User: How can a nanobody grip a mostly helical surface where oily side chains lie among acids and bases? The target is an ANTAR domain-containing protein from an unclassified Mycobacterium.

Target sequence: MDGDARMLDRAEGVLIALRRCTIEAAFGEIVAASKRHRIPTLRIASALVALVQGAPPDDDATAAARYEWGTLLESLPVSSERVTPS

Starting nanobody, numbered sequentially along the chain: QVKLEESGGGLVQAGGSLRLSCAASGSISSILFIGWFRQAPGKEREFVADIDLKYGFTYYADSVKGRFTIYRDNYKNTVYLQMNSLKPEDTAVYYCNADSLYTVDDYWGQGTQVTVSS

Computed backbone of the complex, before any changes:
Amino acid sequence: MDGDARMLDRAEGVLIALRRCTIEAAFGEIVAASKRHRIPTLRIASALVALVQGAPPDDDATAAARYEWGTLLESLPVSSERVTPS
Amino acid sequence: QVKLEESGGGLVQAGGSLRLSCAASGSISSILFIGWFRQAPGKEREFVADIDLKYGFTYYADSVKGRFTIYRDNYKNTVYLQMNSLKPEDTAVYYCNADSLYTVDDYWGQGTQVTVSS
């Protein structure tokens, strides 16, 4: 349970950062995605976090997360790598 | 499994007040929202109010804003709906409803009758 709640917290943080929204809005968006796709909230939250990290599994929750947030994620800079002196 | 038990319904005159209770038991640590829907005879079930159990944000149907207040007892996982300034159009069976972190289907109580006489 604690680890599961932490996953929801992480997903909320992702949305807050990307959308500059309130925690209420981020929480509500994740729950709405769960209902829209009929996938448990925990699985949708986990899929969002995995998708942002670039290592998502190939499952229905990942497909739903791409539907909901794929365009949002495409507008971001590419993943940061350790910066070496140029 | 989650079990929801409603109480507090009854007959009240217009302008009066009632407080509904919804006690949740079972696998309650997974519950995200507890709230209320209502269904009048011959009408579809409609949303009334809910409260999230993580942050405590509350949401109300426009028809009840300012008259109804939803709140929870943190210790007992009981959610209350305080209904003030009741109107005959508030007459309905009120159902407790819960949403879970792990499931797609909601949990529902058996319903409690609220009757507001003019």
């Amino acid at each position: 349970m604690d680890g599961d709640a932490r996953m929801l917290d992480r997903a909320e943080g992702v949305l807050i950062a990307l959308r500059r929204c309130t925690i209420e809005a981020a929480f509500g968006e994740i729950v709405a995605a769960s209902k829209r796709h009929r996938i448990p909230t925990l699985r949708i939250a986990s899929a969002l976090v995995a998708l942002v990290q670039g290592a998502p599994p190939d499952d229905d929750a990942t497909a739903a997360a791409r539907y909901e947030w794929g365009t949002l994620l495409e507008s971001l800079p590419v993943s940061s790598e350790r910066v070496t002196p140029s | 499994q989650v079990k929801l038990e409603e109480s507090g319904g009854g007959l009240v005159q217009a302008g009066g007040s009632l407080r509904l209770s919804c006690a949740a038991s079972g696998s309650i640590s997974s519950i995200l929202f507890i709230g209320w829907f209502r269904q009048a005879p011959g009408k579809e079930r409609e949303f009334v109010a809910d409260i999230d159990l993580k942050y405590g944000f509350t949401y109300y149907a426009d028809s009840v804003k300012g008259r109804f207040t939803i709140y929870r007892d943190n210790y007992k996982n009981t959610v209350y709906l305080q209904m003030n300034s009741l109107k005959p159009e508030d007459t309905a069976v009120y159902y407790c409803n819960a949403d879970s972190l792990y499931t797609v289907d909601d949990y529902w109580g058996q319903g409690t009758q609220v009757t507001v006489s003019s």

Expert: It has to cover the oily patches while leaving the charges either paired or in water. All structures and binding effects here are inferred by computation, not observed. Each mutant is compared with the baseline, the best design so far.

User: Binder S29, in CDR1, grazes target M1. Is S29G predicted to out-bind the starting design?

Expert: No, it ties. Glycine grazes M1 too, so the serine hydroxyl seems to add little.

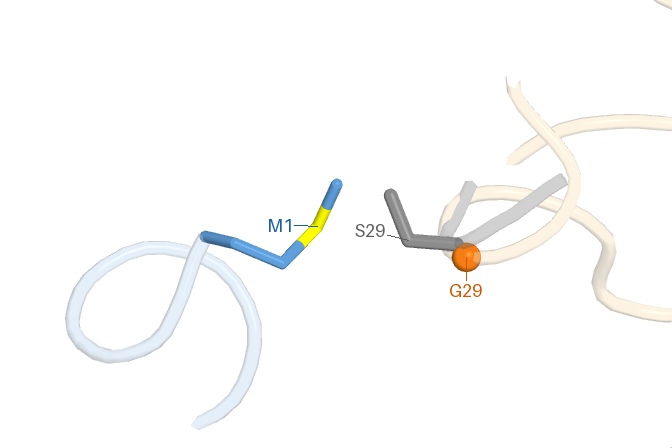
S29G beside target M1, with the old side chain gray, the new one orange and target residues blue. These views use one predicted model apiece and draw its polar contacts as dashes; the description keeps to bonds found in a majority of the models.

User: V104, in CDR3, lies against target R38, I39 and P40. What is the predicted net effect of V104N?

Expert: No net effect. Asparagine keeps the P40 contact and hydrogen-bonds to the R38 backbone, perhaps offsetting lost packing. Elsewhere, binder L32 reaches target F27, while binder F57 loses target I23 and binder Y59 loses target E24.

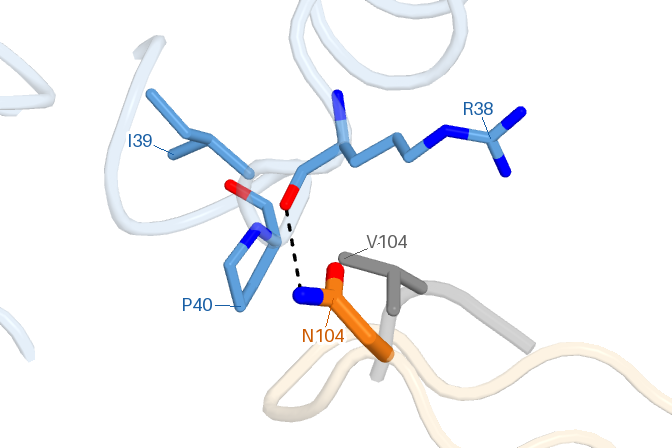
V104N with target R38, I39 and P40.

User: D52, in CDR2, rests on target F27. How does D52E fare in the model?

Expert: About equally. Glutamate still rests on F27, which binder L32 now touches too. A longer acid presumably suits an aromatic ring no better.

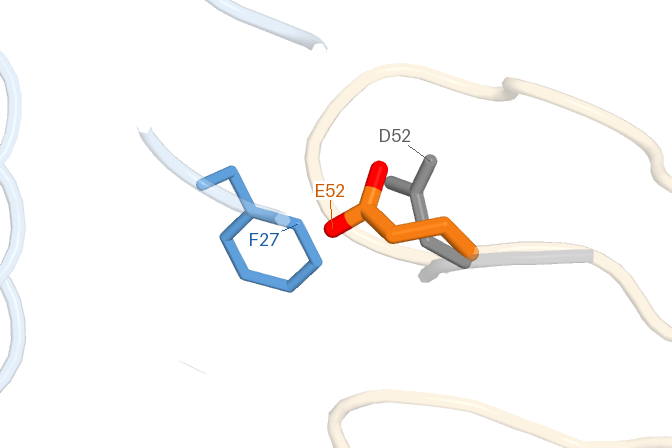
D52E with target F27.

User: K54, in CDR2, forms salt bridges with target D9 and E12. Should I expect K54Y to boost binding?

Expert: No, expect a decline. Tyrosine contacts target A5 and L8 and hydrogen-bonds to D9 and the A5 backbone, but that apparently cannot replace a positive charge between two acids. The shifts at binder L32, F57 and Y59 match those in V104N, which ties, so the lost salt bridges are the likelier cause.

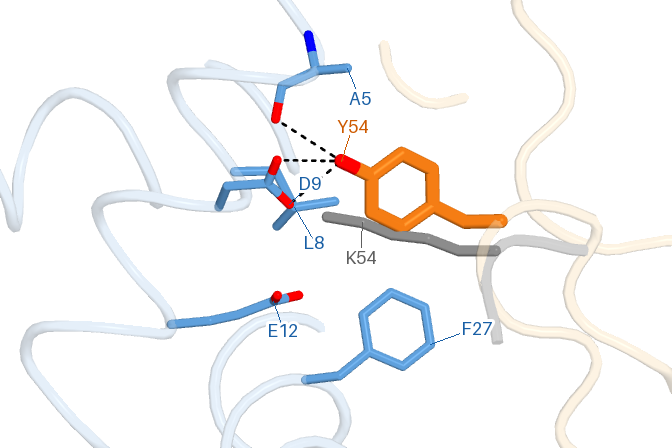
K54Y with target A5, L8, D9, E12 and F27.

User: Back at D52, against target F27, does D52N raise, lower or preserve predicted binding?

Expert: It preserves it. Asparagine sits on F27, and binder L32 again joins it there. Removing the charge alone seems insufficient.

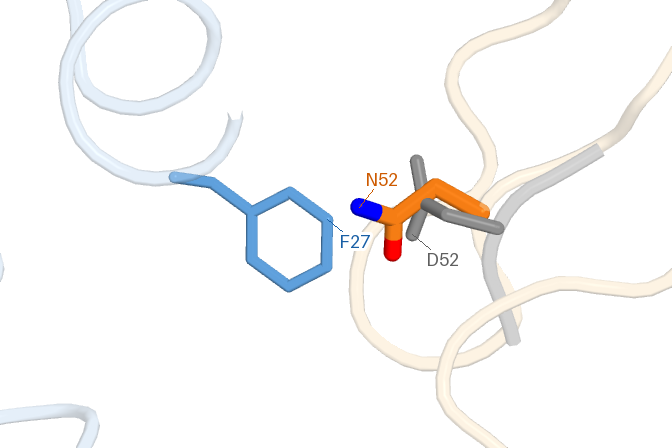
D52N with target F27.

User: Can S29N, replacing the serine that brushes target M1, out-bind the baseline in the model?

Expert: No, they are level. Asparagine also just brushes M1, suggesting a peripheral position. Binder F57 loses its packing on target I23, and Y59 on target E24, at no evident cost.

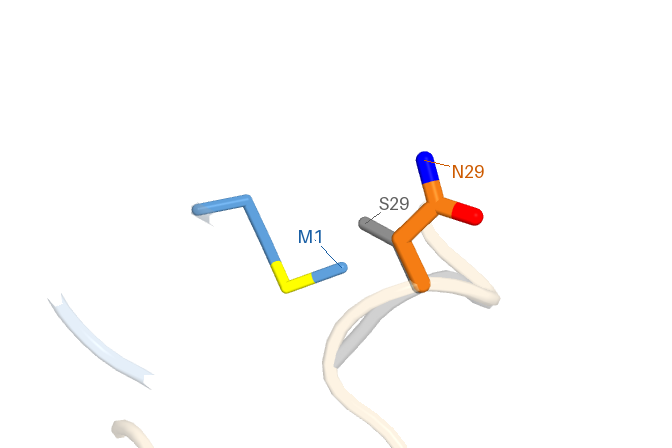
S29N with target M1.

User: S100, in CDR3, makes only glancing contact with target T41. What does S100E do to predicted binding overall?

Expert: Nothing appreciable. Glutamate finds no stable partner on the target, and the serine probably has little to lose.

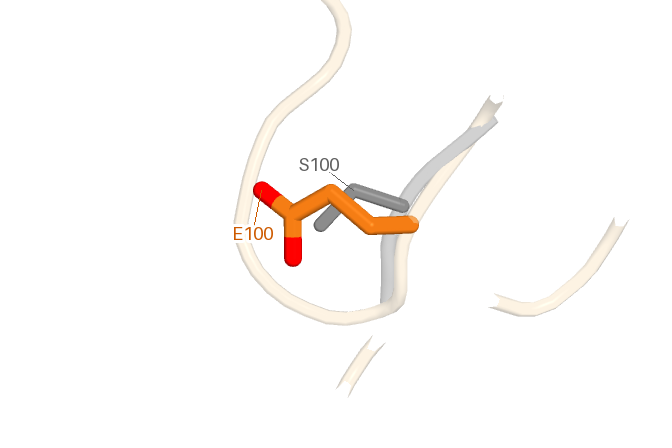
S100E, with no target residue near enough to be drawn.

User: How is D52V predicted to fare, replacing the aspartate on target F27?

Expert: It fares better, and D52V becomes the baseline. Valine packs against F27. So does binder L32, but that also happens in the tied D52E and D52N mutants. The likelier explanation is that a nonpolar side chain covers the ring without the cost of stripping water from an acid or amide.

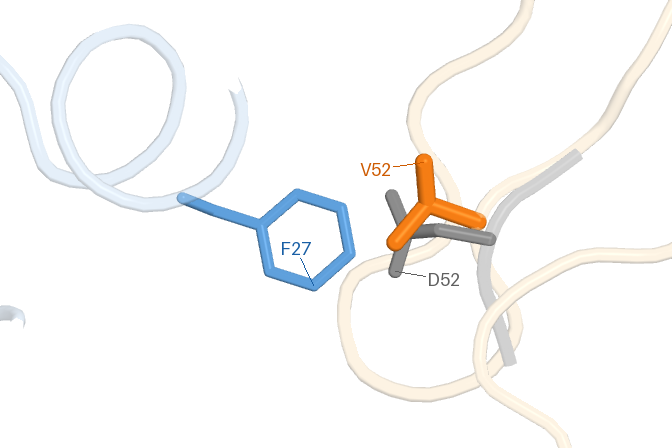
D52V with target F27.

User: Y55, in CDR2, hydrogen-bonds to target E12 and lies against E12, I23 and F27. Should I expect a boost from Y55L?

Expert: No, binding is expected to drop. Leucine keeps only F27. It lacks the hydroxyl and probably the reach to link the acid with the oily patch.

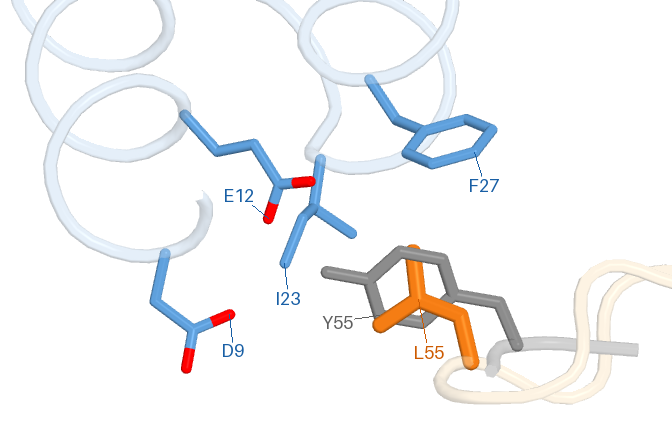
Y55L with target D9, E12, I23 and F27.

User: F57, also in CDR2, covers target I23 and E24. Does F57T move predicted binding up, down or neither?

Expert: Neither. Threonine hardly reaches E24, and binder Y59 loses its hydrogen bond and packing there, while binder Y55 gains contact with it. This edge appears forgiving, and the baseline keeps F57.

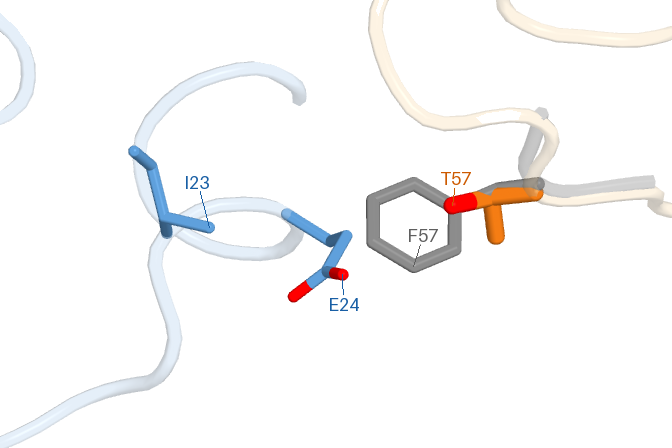
F57T with target I23 and E24.

User: L101, in CDR3, nestles against target D4, T41 and L42, with backbone-to-backbone hydrogen bonds to the last two. Is L101P predicted to out-bind the baseline?

Expert: No, it falls far short. The model retains backbone bonding to T41 and L42, but proline packs only on L42. Lost side-chain coverage probably hurts, and proline's rigid ring and missing amide hydrogen may suit this backbone pairing poorly.

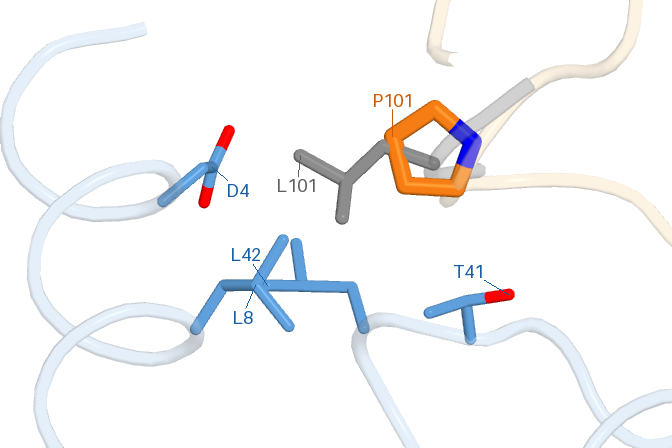
L101P with target D4, L8, T41 and L42.

User: Next door, Y102 hydrogen-bonds to target D4 and leans on D4 and L42. What net effect is computed for Y102N?

Expert: A net loss in binding. Asparagine only skims target D4, P40 and L42. It seems too short to supply either the ring's packing or the hydroxyl's bond.

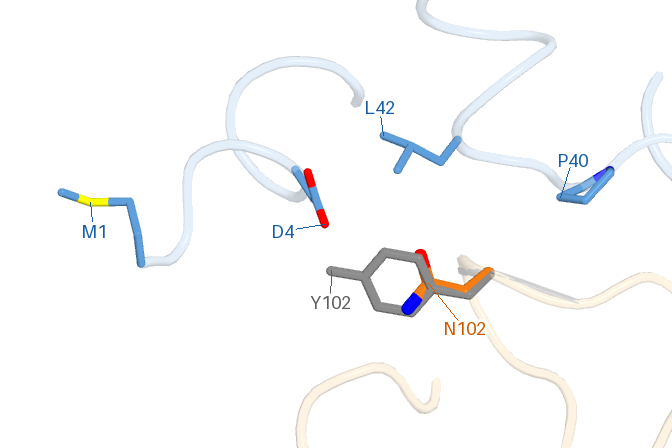
Y102N with target M1, D4, P40 and L42.

User: L32, in CDR1, now contacts target F27 and T41. How does L32S compare in the predictions?

Expert: It fares far worse. Serine holds no lasting target contact. Binder F33 also loses target V31, L101 loses target D4, and D106 loses its salt bridge to target K35. The leucine may therefore help seat both CDR1 and CDR3.

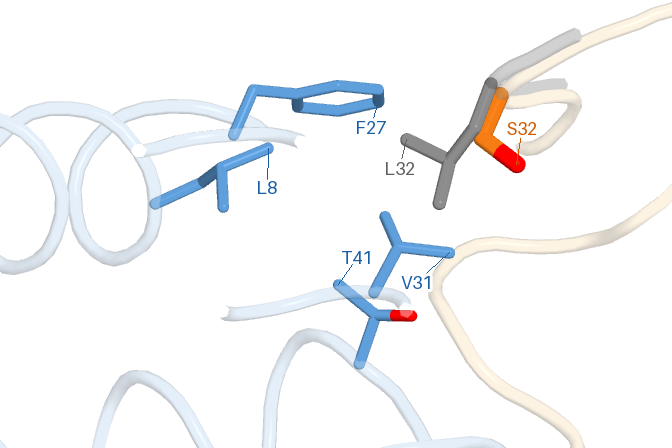
L32S with target L8, F27, V31 and T41.

User: Y55 bonds to target E12 and spans I23 and F27. Is a boost likely from Y55W?

Expert: No, a decline is predicted. Tryptophan contacts only I23. With leucine failing too, the position seems to need tyrosine's particular shape and hydroxyl more than hydrophobic bulk.

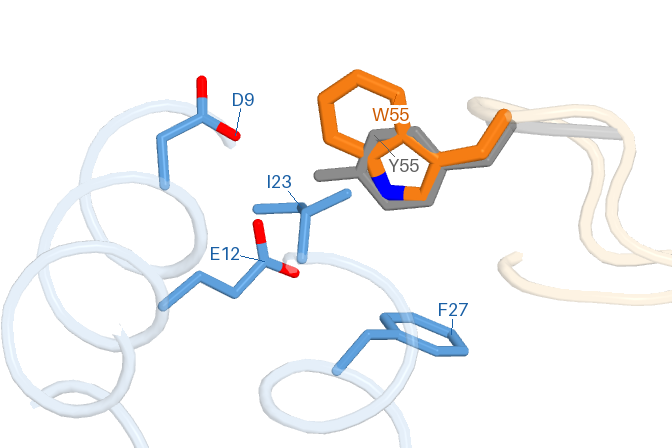
Y55W with target D9, E12, I23 and F27.

User: D99, in CDR3, forms a salt bridge with target K35. Does D99Q raise, lower or preserve modelled binding?

Expert: It raises it, making D52V+D99Q the baseline. Glutamine hydrogen-bonds to K35 instead. The contacts alone do not explain the gain. Possibly a neutral amide is easier to bury, with binder D106 available to balance the lysine's charge.

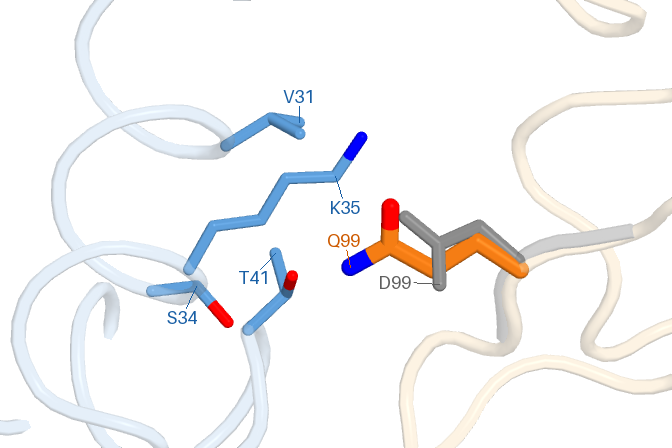
D99Q with target V31, S34, K35 and T41.

User: On this baseline, L32 still touches target F27 and T41. Can L32S come out ahead in predicted binding here?

Expert: No, it again falls far short. Serine loses contact, binder L101 leaves target D4, and binder D105 loses its salt bridge to target R38. The repeat supports an anchoring role for leucine.

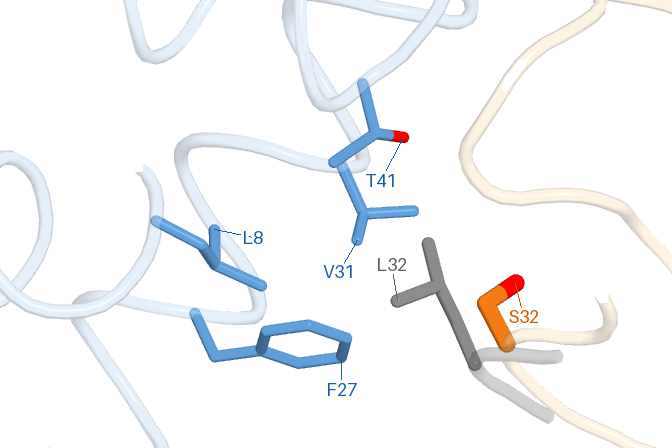
L32S with target L8, F27, V31 and T41.

User: Y102 retains its hydrogen bond to target D4 and its packing on D4 and L42. What is the expected net effect of Y102P?

Expert: A large loss. The model cannot place this mutant on the target reliably, so its contacts are unknown. Proline removes the aromatic ring and hydroxyl, and may also distort the loop beside binder L101.

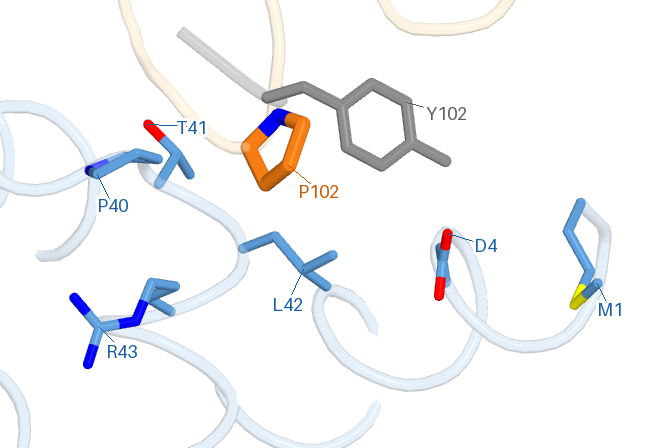
Y102P laid onto the earlier design's pose, with target M1, D4, P40, T41, L42 and R43.

User: How does V104E fare in the model, replacing the valine against target R38, I39 and P40?

Expert: It fares worse. Glutamate touches R38 and I39 but loses P40 and forms no salt bridge with the arginine. Since neutral asparagine is tolerated earlier, the extra length or unpaired charge is a likelier problem than polarity itself.

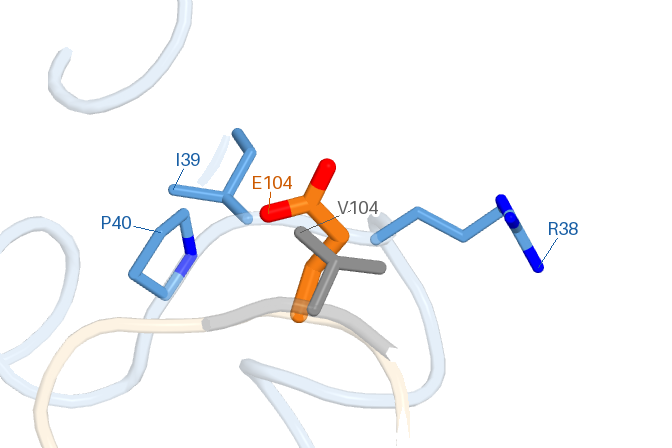
V104E with target R38, I39 and P40.

User: F33, in CDR1, presses against target F27 and V31. Should I expect F33I to boost binding?

Expert: Yes, a boost is predicted, and F33I joins the baseline. Isoleucine keeps F27 but gives up V31, so added contact at this position is not the explanation. The smaller side chain may let its neighbours settle more comfortably.

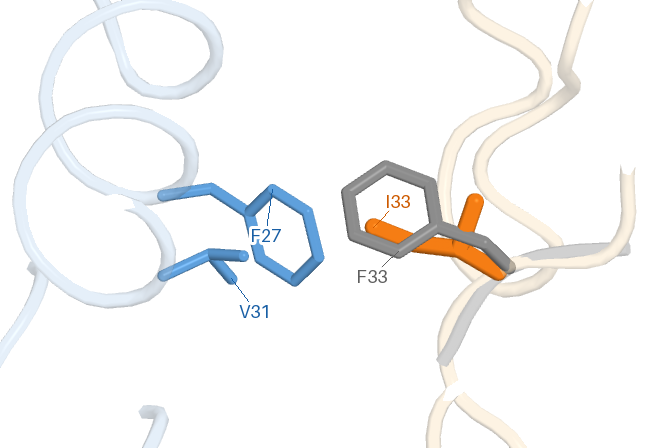
F33I with target F27 and V31.

User: Which design comes out best overall?

Expert: F33I+D52V+D99Q, which is predicted to bind far better than the start, with a confidently modelled interface. In it, binder L32 lies against target L8 and T41, L101 also reaches L8, and Q99 packs on target K35 while D106 supplies the salt bridge.

Final sequence: QVKLEESGGGLVQAGGSLRLSCAASGSISSILIIGWFRQAPGKEREFVADIVLKYGFTYYADSVKGRFTIYRDNYKNTVYLQMNSLKPEDTAVYYCNAQSLYTVDDYWGQGTQVTVSS

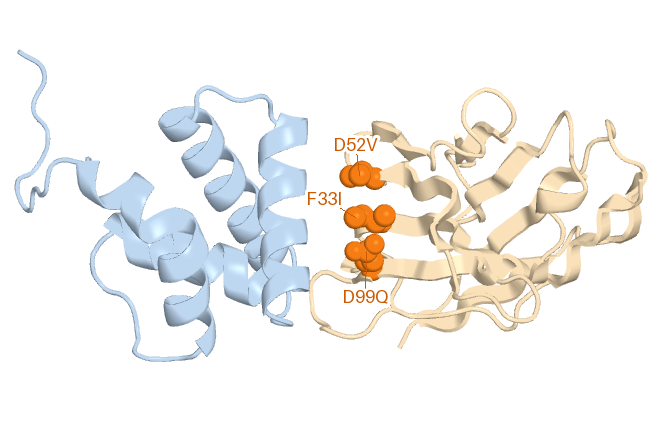
The whole final complex, with the target pale blue, the binder pale orange and the side chains that differ from the start as orange spheres.

User: So what does this target want from a binder?

Expert: The predictions favor leucine anchors at binder positions 32 and 101, against the target surface around L8, T41 and L42, and compact aliphatic side chains, I33 and V52, against target F27. They favor tyrosines at 55 and 102, each combining ring packing with a hydrogen bond to a target acid, E12 and D4 respectively.

Charge seems to depend on context. Binder K54 suits target D9 and E12, and binder D105 and D106 pair with target R38 and K35, though neither aspartate is varied here. Yet neutral glutamine is preferred at 99, and valine or asparagine over glutamate at 104. Binder positions 29, 57 and 100 tolerate the substitutions tried.

The predictions argue against shrinking L32 to serine, putting proline at 101 or 102, replacing either of those tyrosines, or trading away the charge of K54.